The target is a DUF2785 domain-containing protein from Streptomyces, and the sequence used may be just one domain of it. The site lies mainly on the helices near its N-terminus and a loop between them.

Target sequence: MHAVAHGADLLGALGLHPEVPPADMPALAAARLLSPTDELFAQQEDDRLAQAVARCLTRPDLTEAEATGWLDPLGAHFAAGRPPGVPTTPAHTSNALRTLRMLYLLADLGVRLHRGGPRVPLHYAGAVKRRLAEVLEPAFQAY

Starting binder, an 81-residue miniprotein: MDDEDFERIFKELKELFEYLEKTSNNEEAKEVAKKGLKMMKESKIEEGYFGDGKKSTKSKKKKKFVKDFAKFLKKNILILI

Backbone model:
Amino acid sequence: MHAVAHGADLLGALGLHPEVPPADMPALAAARLLSPTDELFAQQEDDRLAQAVARCLTRPDLTEAEATGWLDPLGAHFAAGRPPGVPTTPAHTSNALRTLRMLYLLADLGVRLHRGGPRVPLHYAGAVKRRLAEVLEPAFQAY
Amino acid sequence: MDDEDFERIFKELKELFEYLEKTSNNEEAKEVAKKGLKMMKESKIEEGYFGDGKKSTKSKKKKKFVKDFAKFLKKNILILI
């Protein structure tokens, strides 16, 4: 069992607790996605991390700024782009892309707070989707 | 968070940190794991003996643990994963 999957589950569970500030666990997820690594998320770690963040974003005490602001470092990362002459996308950039794309899907569909539960809408789902589209736009410019 | 979810998460945290303390080749990760295990022990959540305000006291200890552990994790997550 992969450490990222365990960490994602813990982030999601802790992020639902009222004593944890709503943006703390999403910000930690962003920091993890931005950490350089050669490891690709090949076993749905991206989906697990997106689920964890989506769960955090269902909180009734969440503000719109908290729902979207944690994405700002990722936005800066994608806006900087890949330097000319670099032949491949770094692994951590690839991981972040897939995580954010899954988060967009969960913002559209809602997220289950536990296995077998109903989908619950994200608080500020529309704002989350708009911010994700802005953040991801530079990463998909080649098309 | 209900009591069953909290107990599952607490157990998973303990098992993860015991695994890291025992098996990690990264000395910083081992030290973080030791600190996390110490926080769990000092929370006294696994001690079943509390005074007459038992449910209220358990709730306060769980709230304090979650708050402290989230702060600890925020500082140390990149070392652990």

The structures are models, and every effect on binding described here is calculated rather than measured. Each mutant carries one swap in the binder and is compared with the reference, the best design up to that point, which is initially the starting binder.

Met1→Phe changes the binder's N-terminal residue, which rests against target His17. Predicted affinity is essentially unchanged. The phenylalanine cannot be placed with confidence, so its contacts are unknown, and the swap is not kept.

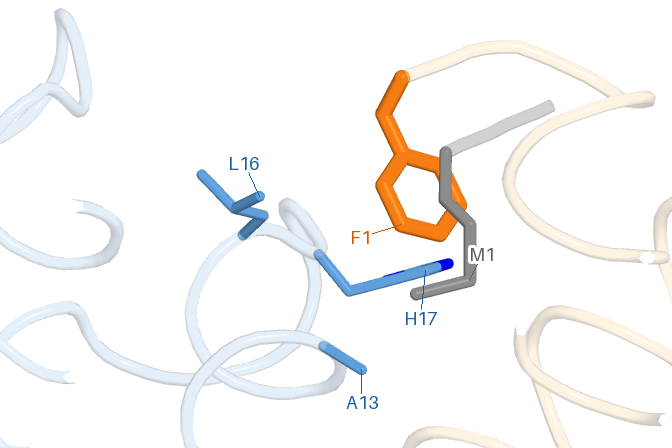
Met1→Phe near target Ala13, Leu16 and His17, with the old side chain in gray, the new one in orange and target residues in blue. Here and below, any dashes link polar atoms that lie close in one sampled model; only those that persist from model to model count as bonds in the text.

Ile9→Trp enlarges a side chain in the binder's first helix that lies against target Ala13. The mutant is predicted to bind about as well as the reference. Tryptophan keeps Ala13 and also reaches target Leu14, but the extra hydrophobic contact brings no evident benefit, and isoleucine stays.

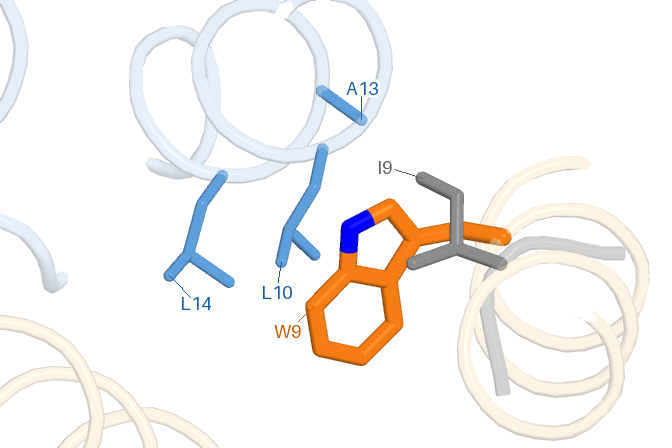
Ile9→Trp with target Leu10, Ala13 and Leu14.

Leu78→Met alters a residue in the binder's fourth helix that meets target Ala31 and Arg32. Predicted binding holds level. The model gives no reliable placement for the more flexible methionine, and the reference stands.

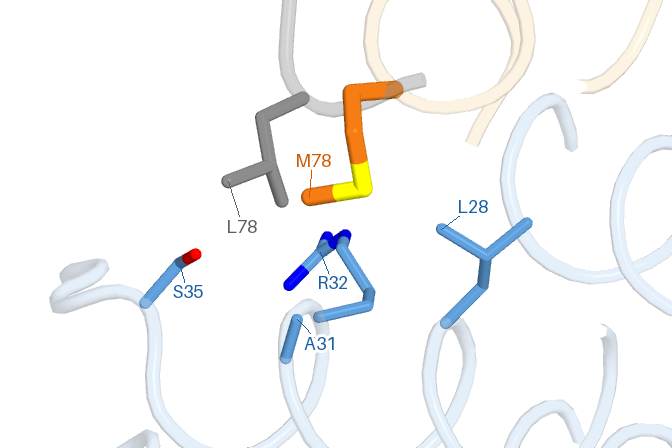
Leu78→Met with target Leu28, Ala31, Arg32 and Ser35.

Ile9→Val shortens the side chain facing target Ala13. This makes no real difference to predicted affinity, and it is not adopted. The valine's placement is uncertain, but since both a larger and a smaller hydrophobic residue are tolerated, size seems to matter little here.

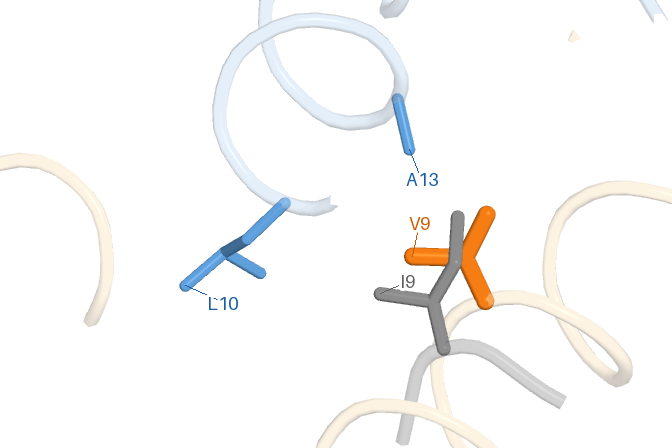
Ile9→Val with target Leu10 and Ala13.

Phe17→Thr replaces a first-helix aromatic residue that has no consistent contact with the target. The swap is predicted to boost binding greatly, and this mutant becomes the reference. Threonine itself only grazes target Leu10, but new contacts appear elsewhere: binder Met1 with target Pro18, binder Phe6 with target His17, and binder Leu13 with target Leu14. The effect is probably indirect, with removal of the bulky ring letting the first helix settle more fully against the target.

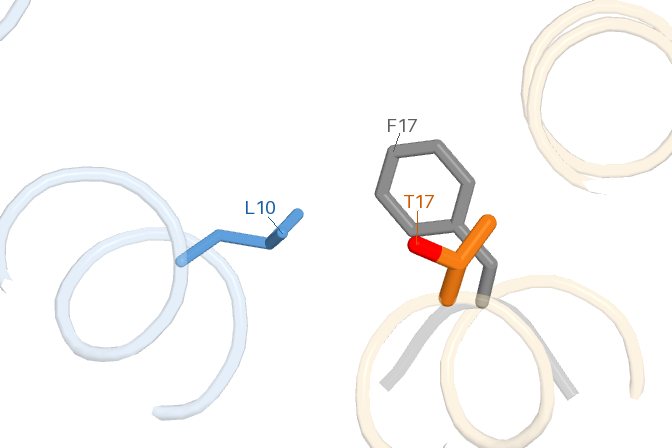
Phe17→Thr with target Leu10, the old binder superimposed on the new pose.

Ile81→Leu changes the binder's C-terminal residue, which now nestles against target Ala3, Val4, Gly7 and Arg32 and makes a backbone hydrogen bond to Arg32. Predicted affinity is much lower. Leucine retains Gly7, Arg32 and the hydrogen bond but loses Ala3 and Val4, while binder Lys67 gains contact with target Glu19. Because the two residues are isomers, shape is the likely cause: isoleucine branches at the β-carbon, next to the backbone, and leucine one carbon farther out.

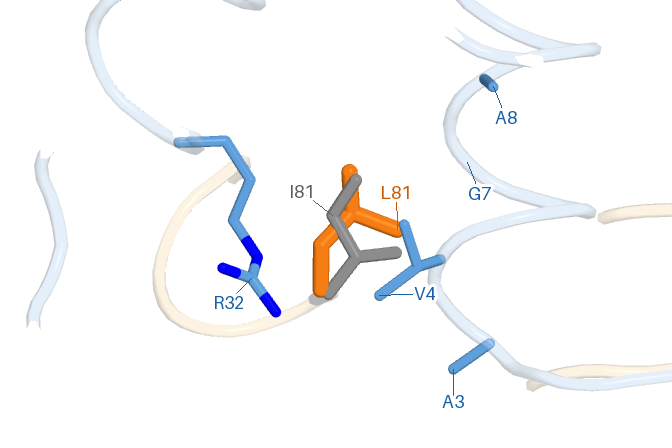
Ile81→Leu with target Ala3, Val4, Gly7, Ala8 and Arg32.

Ala70→Leu adds bulk in the fourth helix, where alanine lightly brushes target Leu14, Val20 and Met25. Predicted binding drops sharply. Leucine packs against Leu14 and Val20, and binder Glu12 gains a salt bridge to target Arg55. However, binder Ile9, Leu73 and Ile81 lose their contacts with target Ala13, Leu14 and Ala3, respectively. The larger side chain may act as a wedge, improving its own packing while displacing the rest of the binder.

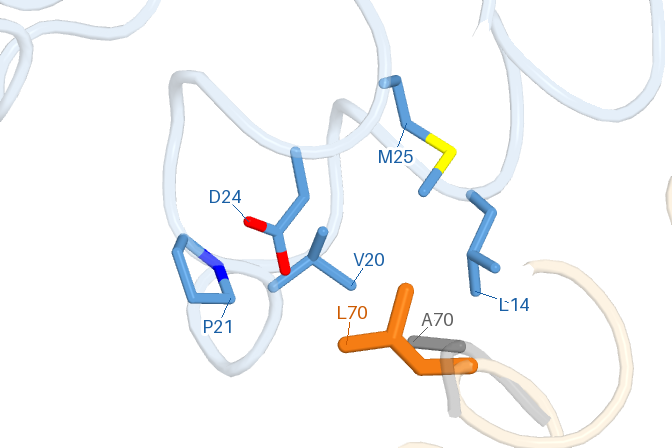
Ala70→Leu with target Leu14, Val20, Pro21, Asp24 and Met25.

Leu20→Tyr puts an aromatic ring where the first helix contacts target Ala3 and His6. The swap is predicted to diminish binding. Tyrosine makes only marginal contact with Ala3 and none with His6. Binder Glu12 gains a hydrogen bond to target His6, but at the far end of the helix binder Met1 and Phe6 let go of target Pro18 and His17. The ring probably fits this spot poorly and shifts the helix.

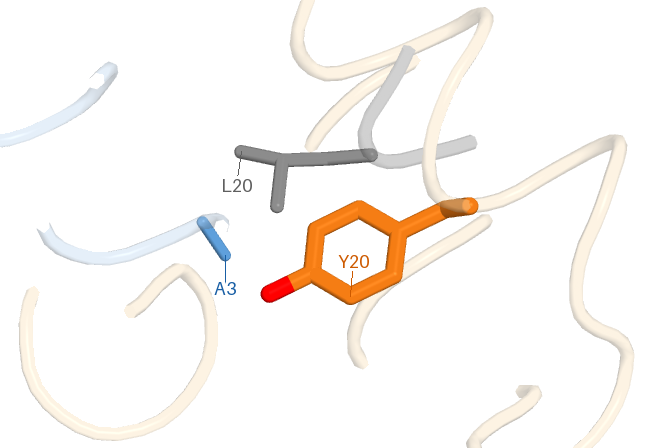
Leu20→Tyr with target Ala3, the old binder superimposed on the new pose.

Leu80→Phe enlarges a fourth-helix residue that just skims target Ala3 and Leu10. Predicted affinity falls far below that of the reference. Phenylalanine packs against Leu10, but the neighboring binder Ile81 loses target Ala3. The ring may crowd the C-terminus out of position, although this modest change in contacts does not fully explain so large an effect.

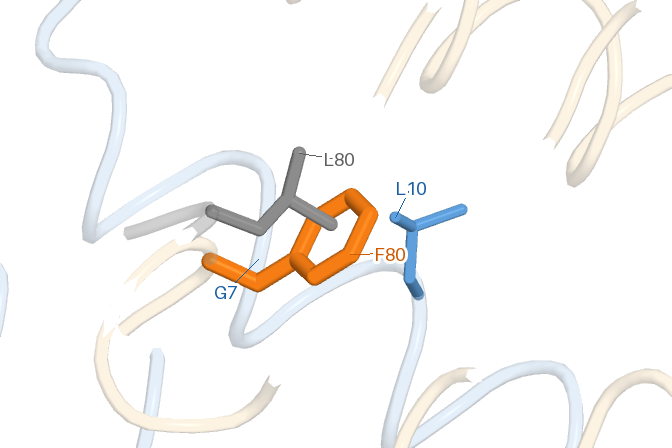
Leu80→Phe with target Gly7 and Leu10, the old binder superimposed on the new pose.

Leu20→Thr places a small polar residue at the contact with target Ala3 and His6. It is predicted to diminish binding severely. Threonine makes no lasting contact with the target, and binder Phe6, Leu13 and Leu16 part from target His17, Leu14 and Asp9, respectively. Together with the tyrosine mutant, this suggests that leucine has the reach and shape to hold the first helix in place.

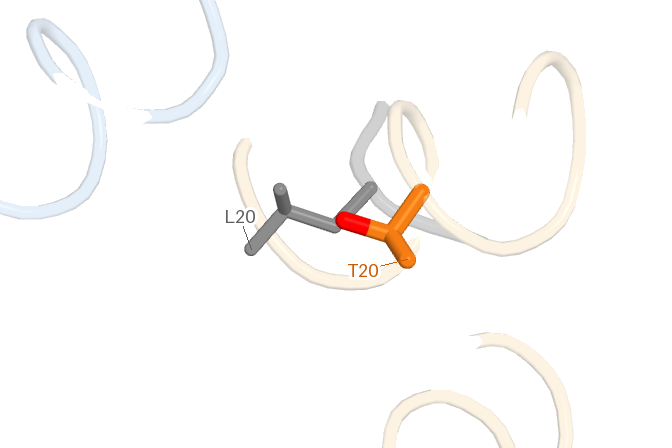
Leu20→Thr, with the old binder superimposed on the new pose and no target residue near enough to draw.

Ile81→Val trims the terminal residue that contacts target Ala3, Val4, Gly7 and Arg32. Predicted affinity stays about the same, so isoleucine is retained. Valine sits against target Gly7, Ala8 and Arg32, without the backbone hydrogen bond. Like leucine it gives up Ala3 and Val4, so those contacts alone cannot explain the leucine result. What valine shares with isoleucine is β-branching, which may be what suits this position.

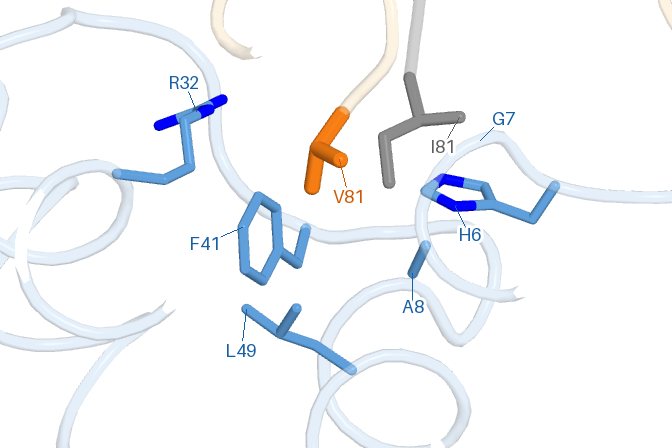
Ile81→Val with target His6, Gly7, Ala8, Arg32, Phe41 and Leu49, the old binder superimposed on the new pose.

Val66→Tyr changes a fourth-helix residue that touches His17 and Glu19 in the target's loop. Predicted affinity is higher, and the swap is carried forward alongside Thr17. Tyrosine keeps His17 and trades Glu19 for target Leu14. Binder Phe6, Ile9 and Glu12 pick up target Pro18, Leu16 and Ala13, respectively, while binder Met1 leaves target His17 and Ile9 leaves Ala13. The broad ring plausibly spans the leucine and histidine, a better match than a nonpolar valine beside a charged glutamate.

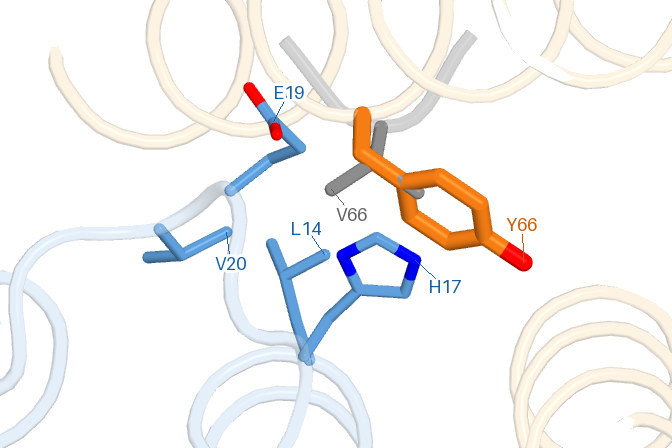
Val66→Tyr with target Leu14, His17, Glu19 and Val20.

Leu73→Phe alters a fourth-helix residue seated on target Leu10 and Leu14. The mutant is predicted to bind far more weakly. Phenylalanine keeps both partners and adds target Leu11, Met25 and Leu28, but binder Ile77 loses target Leu11 and binder Ile9 loses target Leu16. The ring probably overfills this hydrophobic patch, making its contacts at the expense of others.

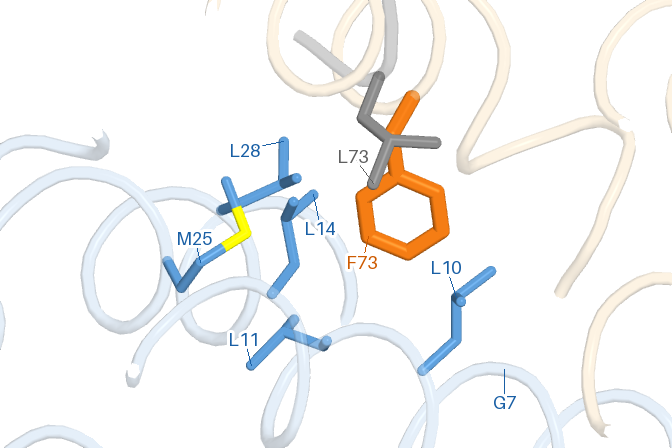
Leu73→Phe with target Gly7, Leu10, Leu11, Leu14, Met25 and Leu28.

Lys34→Arg exchanges one positive residue for another in the binder's second helix, at a position with no regular target contact. No appreciable change in binding is predicted. Arginine also stays clear of the target, which likely explains the result, and lysine remains.

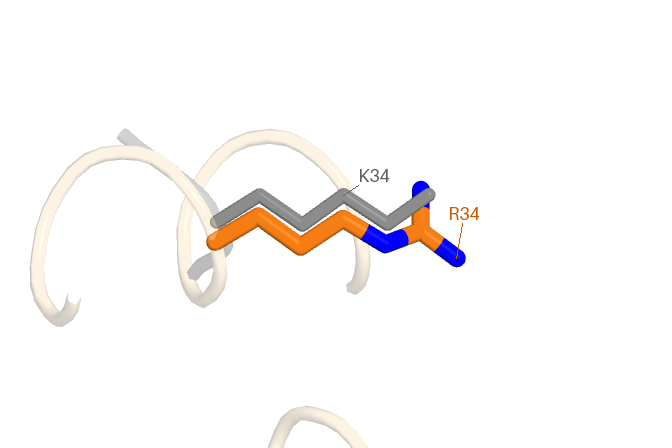
Lys34→Arg, with no target residue near enough to draw.

Leu20→Tyr is now made in the reference carrying Tyr66, where the leucine still contacts target Ala3 and His6. This time predicted affinity is much lower. Tyrosine again only grazes Ala3. Binder Phe6 loses target His17 and Pro18, and binder Ile9 moves from target Leu16 to Leu10, Ala13 and Leu14. The same misfit seems to be at work, perhaps now also undoing contacts that arrived with Tyr66.

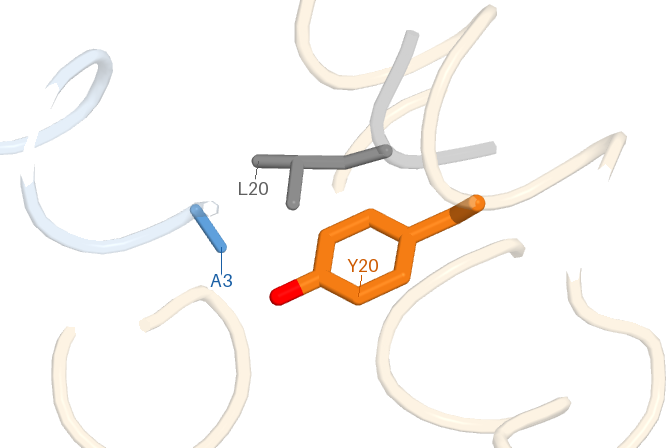
Leu20→Tyr in the Tyr66 background with target Ala3, the old binder superimposed on the new pose.

Ile81→Asp introduces a negative side chain where isoleucine contacts target Ala3, Val4, Gly7 and Arg32. A large loss of binding is predicted. Aspartate forms a salt bridge with Arg32 but gives up the other partners and the backbone hydrogen bond. The salt bridge between binder Lys67 and target Glu19 also breaks. Charge pairing apparently cannot replace a compact, β-branched hydrophobic residue on this largely nonpolar surface.

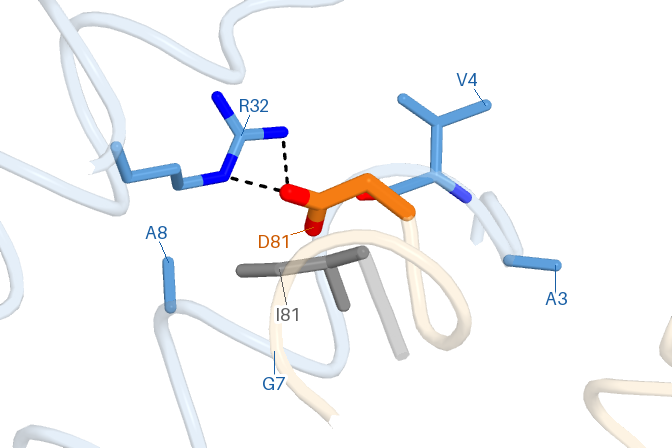
Ile81→Asp with target Ala3, Val4, Gly7, Ala8 and Arg32.

Tyr19→Ser removes a first-helix ring that lies against target His6. Predicted affinity declines steeply. Serine scarcely reaches His6, binder Leu20 loses target Ala3, and binder Phe6 loses target His17 and Pro18. The ring likely helps anchor the helix, since contacts at both ends go with it.

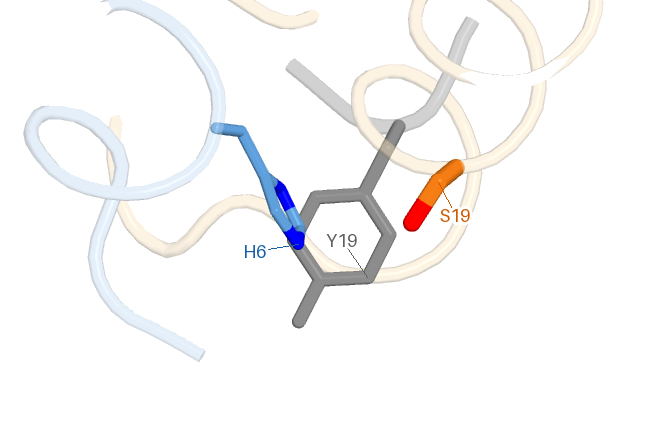
Tyr19→Ser with target His6.

Leu73→Ile moves the branch point of the side chain resting on target Leu10 and Leu14. Predicted affinity is comparable to that of the reference, which is kept. Isoleucine preserves both contacts. Given the phenylalanine result, this position appears more sensitive to bulk than to branching.

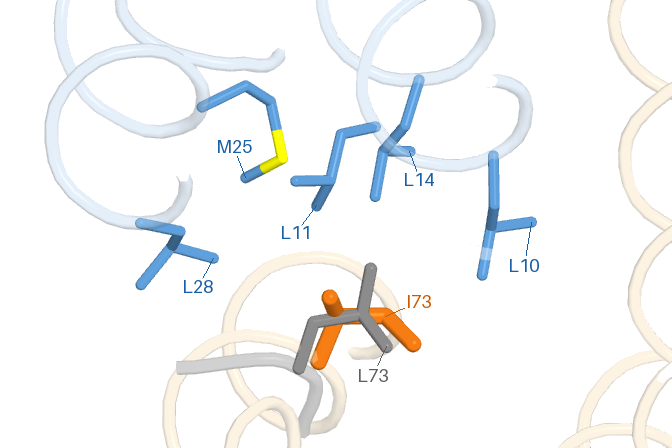
Leu73→Ile with target Leu10, Leu11, Leu14, Met25 and Leu28.

The best design overall is Phe17→Thr + Val66→Tyr. Its predicted affinity is much higher than that of the starting binder, and its interface is modelled with confidence.

Final binder sequence: MDDEDFERIFKELKELTEYLEKTSNNEEAKEVAKKGLKMMKESKIEEGYFGDGKKSTKSKKKKKFYKDFAKFLKKNILILI

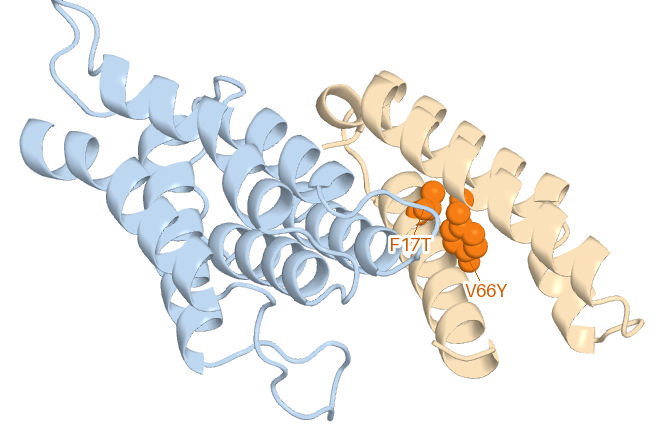
The final complex, with the target in pale blue, the binder in pale orange and the side chains that differ from the start as orange spheres.

The predictions favor a binder that lays its first and fourth helices along the target's hydrophobic stretch around Leu10 and Leu14, with binder Leu13, Leu16, Phe69, Leu73 and Ile77 forming the center of the interface. Binder position 73 does best with leucine or isoleucine. At one end, the models favor binder Tyr19 and Leu20 against target His6 and Ala3, and isoleucine or valine at binder position 81 against target Gly7 and Arg32. At the other, they prefer tyrosine to valine at binder position 66, against target Leu14 and His17. Salt bridges from binder Glu12, Lys67 and Lys74 to target Arg55, Glu19 and Asp24 line the edges, though none is tested directly.

Within the binder, the predictions favor threonine over phenylalanine at position 17 and show little preference among the residues tried at 1, 9, 34 and 78. They argue against added bulk at 70, 73 and 80, serine at 19, tyrosine or threonine at 20, and leucine or aspartate at 81. On this target, a side chain that gains contacts of its own can still lower predicted affinity, apparently by unseating the helices around it.